Side-chain swaps in a minibinder against a DUF2325 domain-containing protein

The target is a DUF2325 domain-containing protein from a Polyangiaceae bacterium, and the sequence used here may be a single domain of it.

Target sequence: MSKIVQRNNGSFLEAGMRIAVIGGHDRSEVALGAVARESGHELEFHPGHVGGRGANEIRRIVARADLVVVVTDVNSHGAVNVARGEARKHHHRVVYTKRFGTHQLERLLMAG

Starting design, a helical minibinder of 64 residues: MEPEEYKANKRRARLIEEGRYDELIREIRKMSPDEREELRAFLILNLSDNDEAQRAIKEIFASQ

Predicted structure:
């Protein structure tokens, strides 16, 4: 009932998407999460460090996601490769972007 | 070092910036639905500060 969305094409907005953000500044996580939740989605953030348990953390986040956003300017080549590979394994959509703040997220969510 | 799809989509963003919409539409017609959605999201995010581009993206992808 409360999930009725104005878009009528049956896109991912109805059920709420899980959005994985791999890379970017840690300080963006809270604001990004808030914007996603206001729009009925869930957002999981990983700063893109692959050492230790980082690569497996990225794989788990990407595996759960409906959409994977890879932030290229604040990331590691290892994290980009891990995220790309895991998303392709699950046939998840991947988007690369230099920046990903609340403005970019709002643009994406409003466009549908 | 950059994924090939990222390089290709940066080129496609330049088509929008240059007003070369027919060329982009021809490429979109050859794409799978998933490729189209990935490209659409890429253009929205990477041209986020360009209102004219956002209008063009909306029109181009509505016509497919």
């Amino acid at each position: 009932m409360s999930k009725i969305v104005q878009r009528n094409n049956g896109s991912f907005l109805e059920a709420g998407m899980r959005i994985a953000v791999i890379g970017g500044h840690d300080r963006s996580e809270v604001a990004l999460g808030a914007v996603a939740r206001e729009s009925g989605h869930e957002l999981e953030f990983h700063p893109g460090h692959v050492g230790g348990r980082g690569a497996n953390e990225i794989r788990r986040i990407v595996a759960r996601a409906d959409l994977v956003v890879v932030v290229t300017d604040v990331n590691s080549h290892g994290a980009v490769n891990v995220a790309r590979g895991e998303a392709r394994k699950h046939h998840h959509r991947v988007v690369y972007t230099k920046r990903f703040g609340t403005h970019q997220l709002e643009r994406l969510l409003m466009a549908g | 070092m950059e994924p090939e799809e990222y390089k290709a989509n940066k080129r496609r963003a330049r088509l929008i910036e240059e007003g070369r919409y027919d060329e982009l539409i021809r490429e979109i017609r050859k794409m799978s639905p998933d490729e189209r959605e990935e490209l659409r999201a890429f253009l929205i995010l990477n041209l986020s500060d360009n209102d004219e581009a956002q209008r063009a993206i909306k029109e181009i992808f509505a016509s497919q």

The site centres on a target strand running from V94 to T97, with R93 just before it and a loop carrying K98, R99 and F100 just after. One flanking helix presents H77, V80 and R84, and another presents H103, Q104, R107 and L108. The binder's N-terminus and first helix start out against the R84 side and Y96, while its third helix lies across the strand and reaches toward R107.

All structures here are predicted, and each change in binding is judged from a computed model of the interface, with no experiment behind it. Every candidate is built on the current lead and compared with it.

1. Y6L, in the binder's first helix, performs about the same as the starting design in silico. The tyrosine hydrogen bonds to target T72 and rests against both T72 and Y96. Leucine has no hydroxyl and gives up T72, but it still meets Y96. The T72 contact therefore looks dispensable when a sizeable nonpolar side chain remains. The starting design stays the current lead.

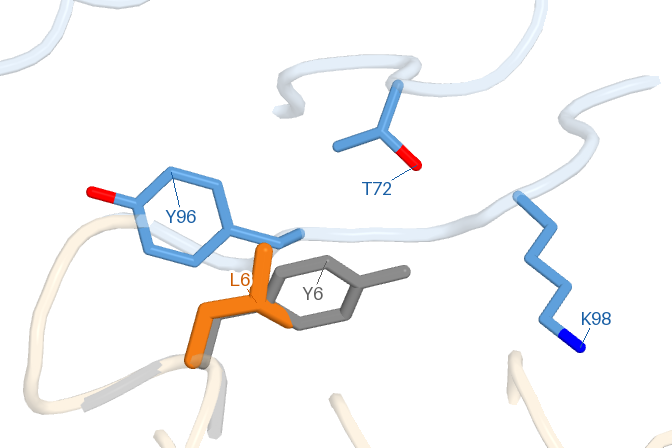
Y6L beside target T72, Y96 and K98, with the old side chain in gray, the new one in orange and target residues in blue. Only one of the repeated predictions is pictured each time, with dashes for its possible hydrogen bonds; the description keeps to bonds found in a majority of the models.

2. S48A leaves in silico performance essentially level. Binder S48, in the loop after the third helix, hydrogen bonds to target Q104 and uses its backbone to bond to H103 and R107. Alanine keeps the backbone bonds and simply rests against Q104, while binder E38 loses its bond to the backbone of target V94. The serine hydroxyl seems to add little. The swap is not kept.

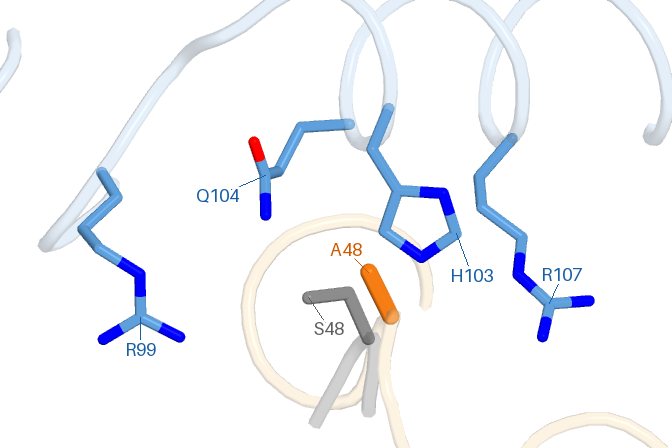
S48A with target R99, H103, Q104 and R107.

3. E17K with A41M outperforms the current lead in silico by a wide margin. Position 17, in the binder's first helix, has no lasting contact with the target as either residue. In the third helix, A41 reaches only target V95, whereas methionine extends to F12, L67, R93 and L108 as well. A long, flexible, nonpolar side chain plausibly fills a greasy hollow that alanine leaves empty. That makes A41M the likelier source of the gain, though the swaps are not tested apart. Both are carried forward.

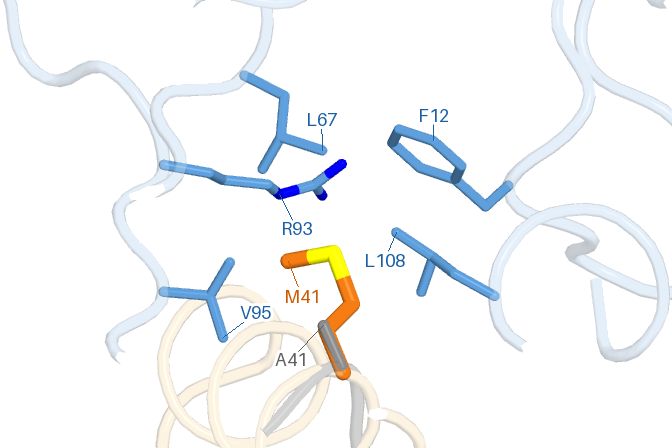
A41M among target F12, L67, R93, V95 and L108.

4. The candidate with E38R and L45I, both in the third helix, underperforms heavily in silico. Binder E38 lies against target R93 and hydrogen bonds to the backbone of V94; arginine only grazes V94 and brings positive charge toward R93. Binder L45 sits among target V95, T97, F100, Q104 and L108, and isoleucine, which branches closer to the backbone, no longer reaches L108. Farther off, binder P3 leaves target R84 and Y96, and binder E5 loses its salt bridge to R84. Either swap could be responsible, and both are dropped.

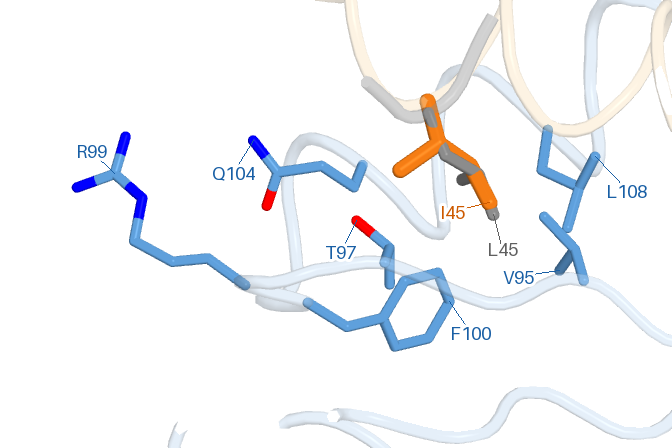
L45I with target V95, T97, R99, F100, Q104 and L108.

5. R11K makes no appreciable difference in silico. Neither arginine nor lysine at this position in the binder's first helix engages the target consistently, and the positive charge is preserved, so a level result is unsurprising. The current lead is unchanged.

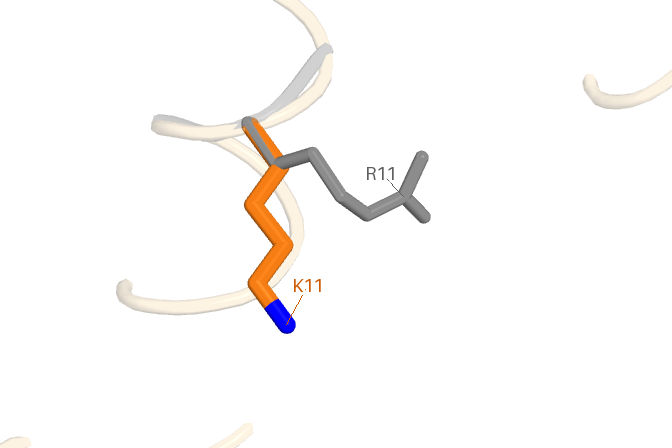
R11K, with no target residue near enough to be drawn.

6. Together, M1R and Y6V underperform in silico. The binder's M1 rests against target H77, and arginine there finds no stable partner. Valine at position 6 keeps Y96 but loses T72, and the hydrogen bond from binder E5 to target Y96 disappears, as does the contact of binder M41 with target F12. Since Y6L gives up T72 at no evident cost, the more likely causes are the loss of M1 or valine's smaller size and poorer fit to a helix. Neither swap is retained.

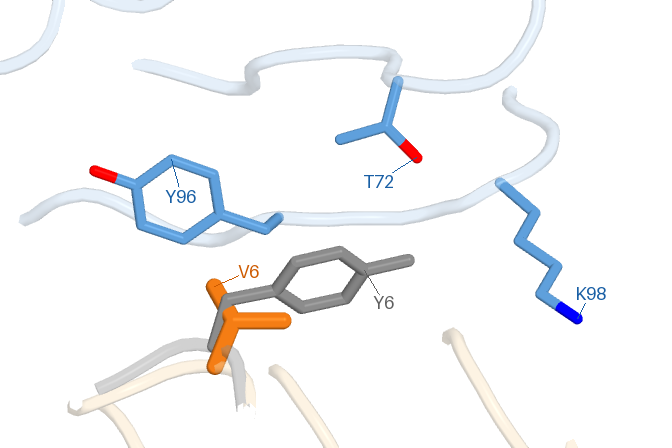
Y6V beside target T72, Y96 and K98.

7. M1E paired with S48W underperforms the current lead in silico. Glutamate at the binder's N-terminus only brushes target H77. Tryptophan at 48 lies against target H103 and Q104 and keeps the backbone bond to R107, but the hydrogen bonds from this position to H103 and Q104 are gone. Binder D49 also loses its bond to H103, and M41 slips off target F12. The large ring may crowd the loop, or a charged residue may suit position 1 poorly; the pair cannot tell these apart. Both are discarded.

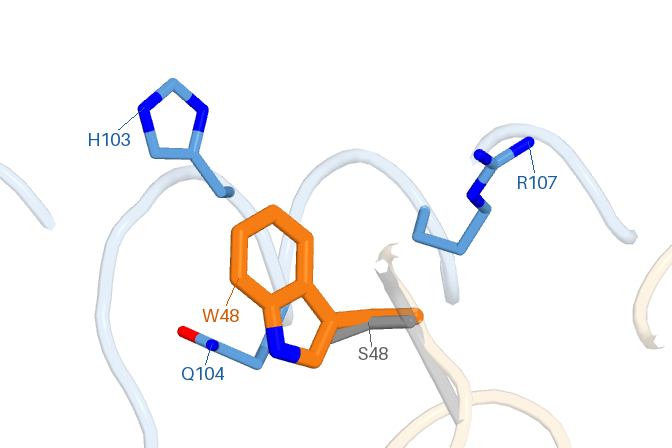
S48W against target H103, Q104 and R107.

8. With D22E and R40H, the candidate outperforms the current lead in silico. Position 22, in the binder's second helix, stays clear of the target before and after. In the third helix, R40 makes only glancing contact with target F12, A111 and G112, while histidine settles against F12. Binder E37 and I44 now meet F12 too, and the salt bridge to target R93 passes from binder D34 to E37, although E37 and E38 no longer lie snugly against R93. A compact ring may suit F12 better than a long cation does on this arginine-rich surface, but a share for D22E cannot be excluded. This pair joins the current lead.

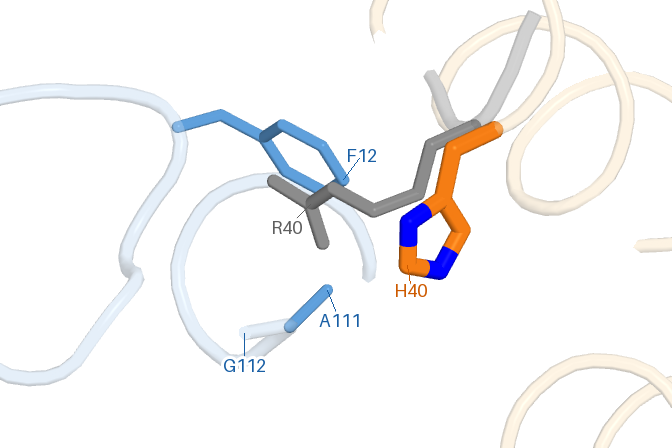
R40H near target F12, A111 and G112.

9. A large drop follows M41F with S48D, which underperforms in silico. Phenylalanine at 41 keeps target F12, L67, V95 and L108 and trades R93 for L13. Aspartate at 48 gains a salt bridge to target R99 and keeps the bonds to Q104 and R107, but not the one to H103. Around them, binder L45 loses target V95, E37 loses F12, and D51 loses its salt bridge to R107, while E37 and E38 regain contact with R93. The rigid ring may displace its neighbours, or the added acid may disturb a loop already next to binder D49 and D51. The current lead stands.

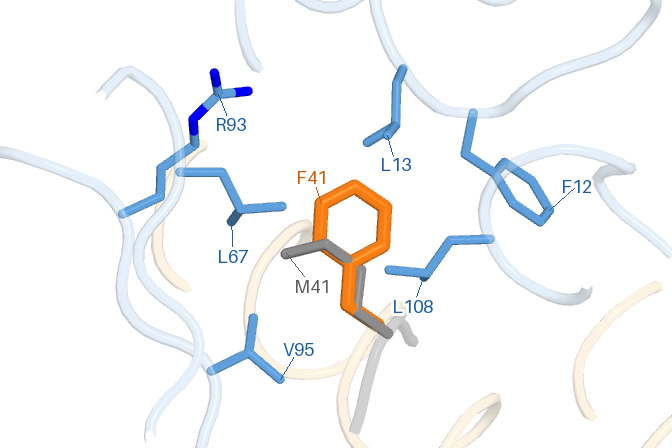
M41F among target F12, L13, L67, R93, V95 and L108.

10. Y6L, made this time on the lead carrying M41 and H40, is on a par with it in silico. Leucine again keeps target Y96 and lets go of T72, and binder E38 recovers its bond to the backbone of target V94. The tolerance at position 6 thus holds in a second background, but tyrosine stays.

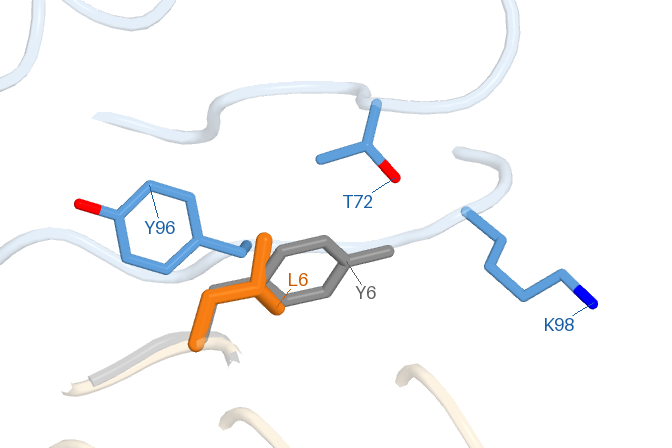
Y6L with target T72, Y96 and K98.

11. M41F combined with L45N underperforms drastically in silico. The binder can no longer be placed on the target with confidence, so there are no new contacts to read. In the current lead, M41 and L45 sit one helical turn apart and share target V95 and L108. Asparagine would put a polar amide into that nonpolar patch, likely without good hydrogen-bond partners, and phenylalanine would add stiff bulk beside it. Neither is tested alone, and neither is kept.

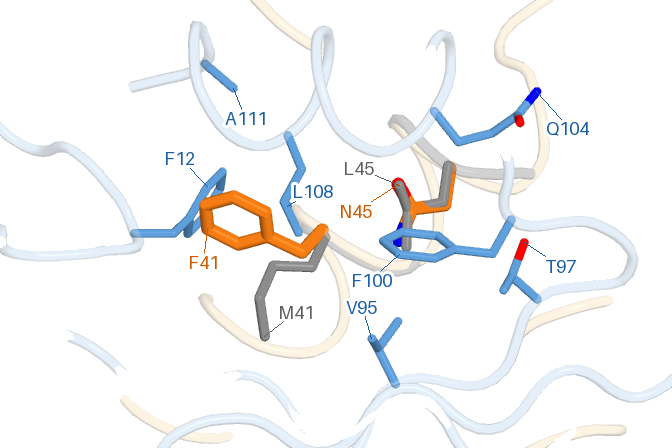
L45N and M41F, laid onto the earlier design's pose, with target F12, V95, T97, F100, Q104, L108 and A111.

12. On its own, E37R sharply underperforms in silico. Binder E37, in the third helix, lies against target F12 and forms a salt bridge with R93. Arginine loses both and places its positive charge near R93, gaining only a hydrogen bond to the backbone of target S11. Binder M41 also loses target V95. Turning an attraction into a repulsion is the natural explanation, and E37 is retained.

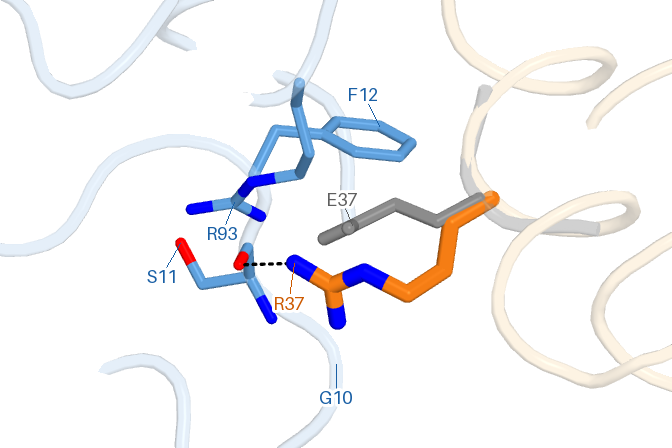
E37R near target G10, S11, F12 and R93.

13. D34T outperforms the current lead in silico. Position 34, early in the binder's third helix, has no persistent target contact as either residue, the aspartate having lost its salt bridge in candidate 8. The difference appears one turn along, where binder E38 now nestles against target R93 and V94 and hydrogen bonds to the V94 backbone. Removing an acid close to E37 and E38 may let this end of the helix settle, an indirect effect that the contacts only suggest. The swap is carried forward.

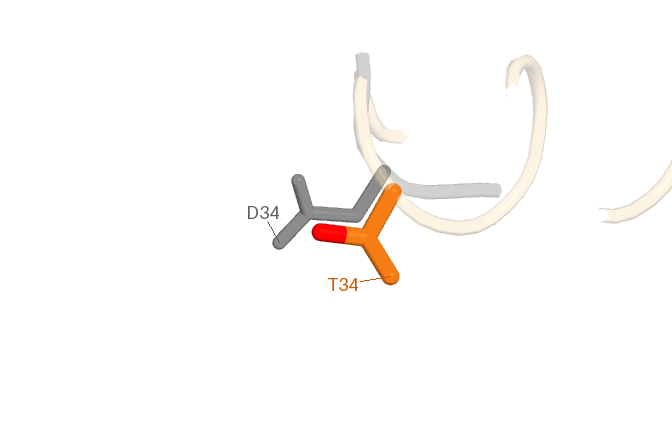
D34T, with no target residue close enough to be drawn.

14. E38Y underperforms by a wide margin in silico. Tyrosine still lies against target R93, bonds to its backbone and reaches V95, but it gives up glutamate's contact and hydrogen bond with V94. At the binder's N-terminal end, P3 loses target V80, and E5 loses both its salt bridge to R84 and its bond to Y96. Arginine at 38 also comes with losses in that region in candidate 4, suggesting that glutamate's hold on the strand helps set the whole binder's position. Glutamate stays.

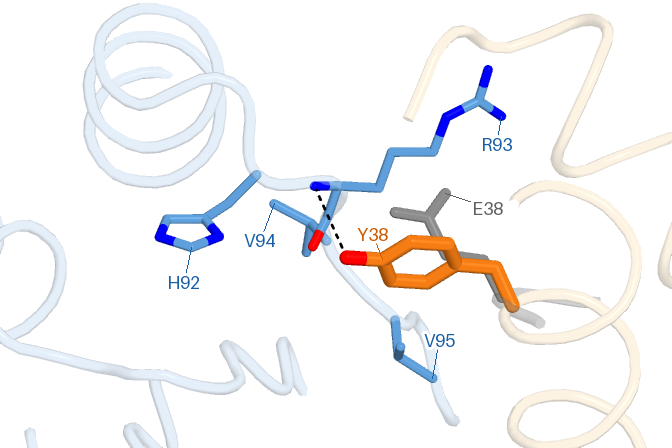
E38Y beside target H92, R93, V94 and V95.

15. The single swap N9T strongly underperforms in silico. Neither residue at this position in the binder's first helix holds a contact with the target. Even so, binder P3 loses target R84, Y6 loses its bond to T72 and E38 loses R93, while M41 picks R93 up. Threonine's branched side chain may distort the helix, but the contacts do not explain so large a drop. The swap is rejected.

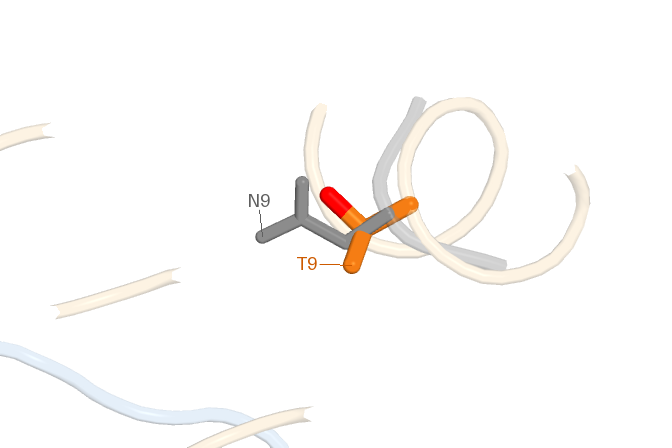
N9T, with no target residue within drawing range.

16. Y6L plus S63Q roughly matches the current lead in silico. Leucine once more stays on target Y96 without T72, and position 63, in the binder's fourth helix, is out of regular contact as serine or glutamine. Binder S48 loses its backbone bond to target H103 with no apparent penalty. Neither swap is adopted.

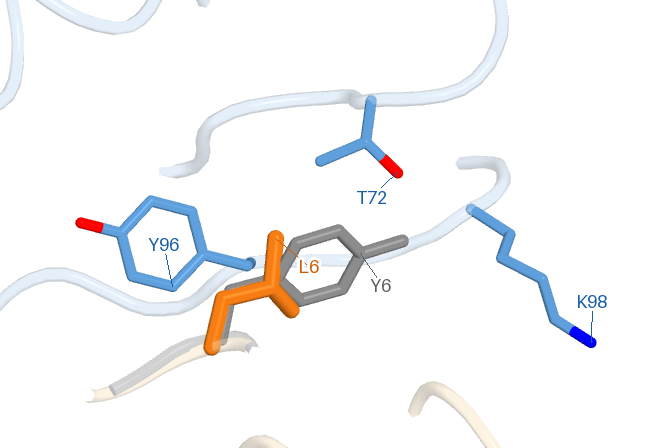
Y6L next to target T72, Y96 and K98.

17. E5F and F42Y together underperform badly in silico. Binder E5, in the first helix, lies against target R84 and Y96, with a salt bridge to the former and a hydrogen bond to the latter. Phenylalanine keeps only a nonpolar contact with Y96. In the third helix, F42 rests on Y96, whereas tyrosine merely skims V95 and Y96. Binder P3 also comes away from target V80, R84 and Y96. The cluster around Y96 appears to loosen, through the lost charge, the added hydroxyl or both. The pair is dropped.

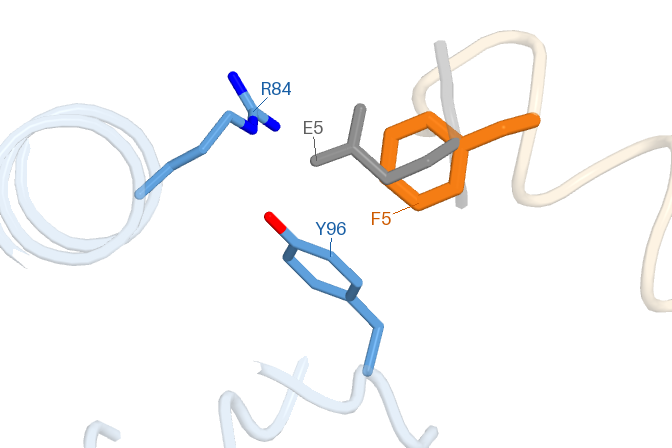
E5F with target R84 and Y96.

18. F42G with S48A underperforms severely in silico, and no reliable bound arrangement emerges. Glycine removes the ring that meets target Y96 and tends to destabilise a helix. Alanine removes the hydroxyl available to target Q104, a change that is neutral by itself in candidate 2. F42G is therefore the probable cause, although that earlier comparison uses a different background. Neither swap is kept.

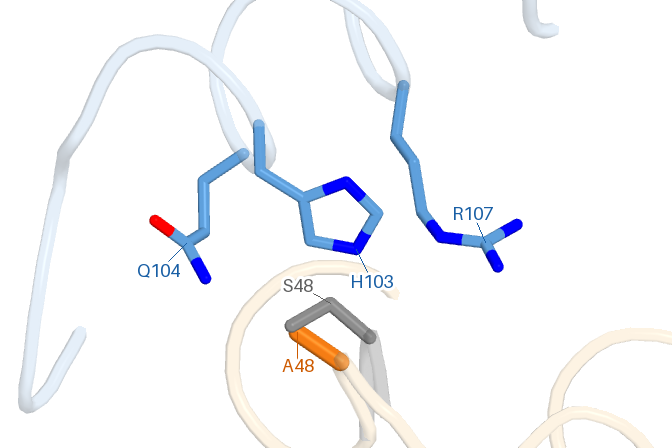
S48A, laid onto the earlier design's pose, with target H103, Q104 and R107.

The best design overall is candidate 13, which carries E17K, D22E, D34T, R40H and A41M. It far outperforms the starting design in silico, and its interface is predicted with confidence.

Final sequence: MEPEEYKANKRRARLIKEGRYEELIREIRKMSPTEREELHMFLILNLSDNDEAQRAIKEIFASQ

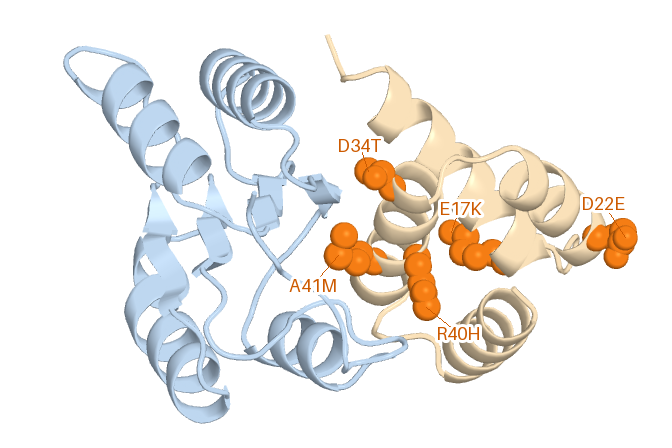
The whole final complex, with the target in pale blue, the binder in pale orange and the side chains that differ from the start as orange spheres.

The predictions favor a binder whose third helix covers the target's nonpolar patch with well-fitted side chains. Flexible methionine at binder position 41 reaches target F12, L67, V95 and L108, leucine at 45 spans V95, F100 and L108, and histidine at 40 joins I44 against F12. Candidates with phenylalanine at 41, or isoleucine or asparagine at 45, fare much worse, though each carries a second swap.

Around that core, the models favor acids facing the target's arginines: binder E37 at R93, E5 at R84, and the untested D49 and D51 at R99 and R107. Glutamate is also preferred at 38, where it bonds to the V94 backbone, yet at 34 neutral threonine does better than aspartate. Target Y96 appears best served by binder F42 together with P3, E5 and either tyrosine or leucine at 6, with N46 bonding to its backbone. Position 48 accepts serine or alanine.

The clearest things to avoid in these predictions are arginine at 37, tyrosine at 38 and threonine at 9, even though position 9 has no steady hold on the target. Evidence from paired swaps also argues against glycine or tyrosine at 42, phenylalanine at 5, arginine at 38, a charged side chain at 1, and a bulky or acidic one at 48.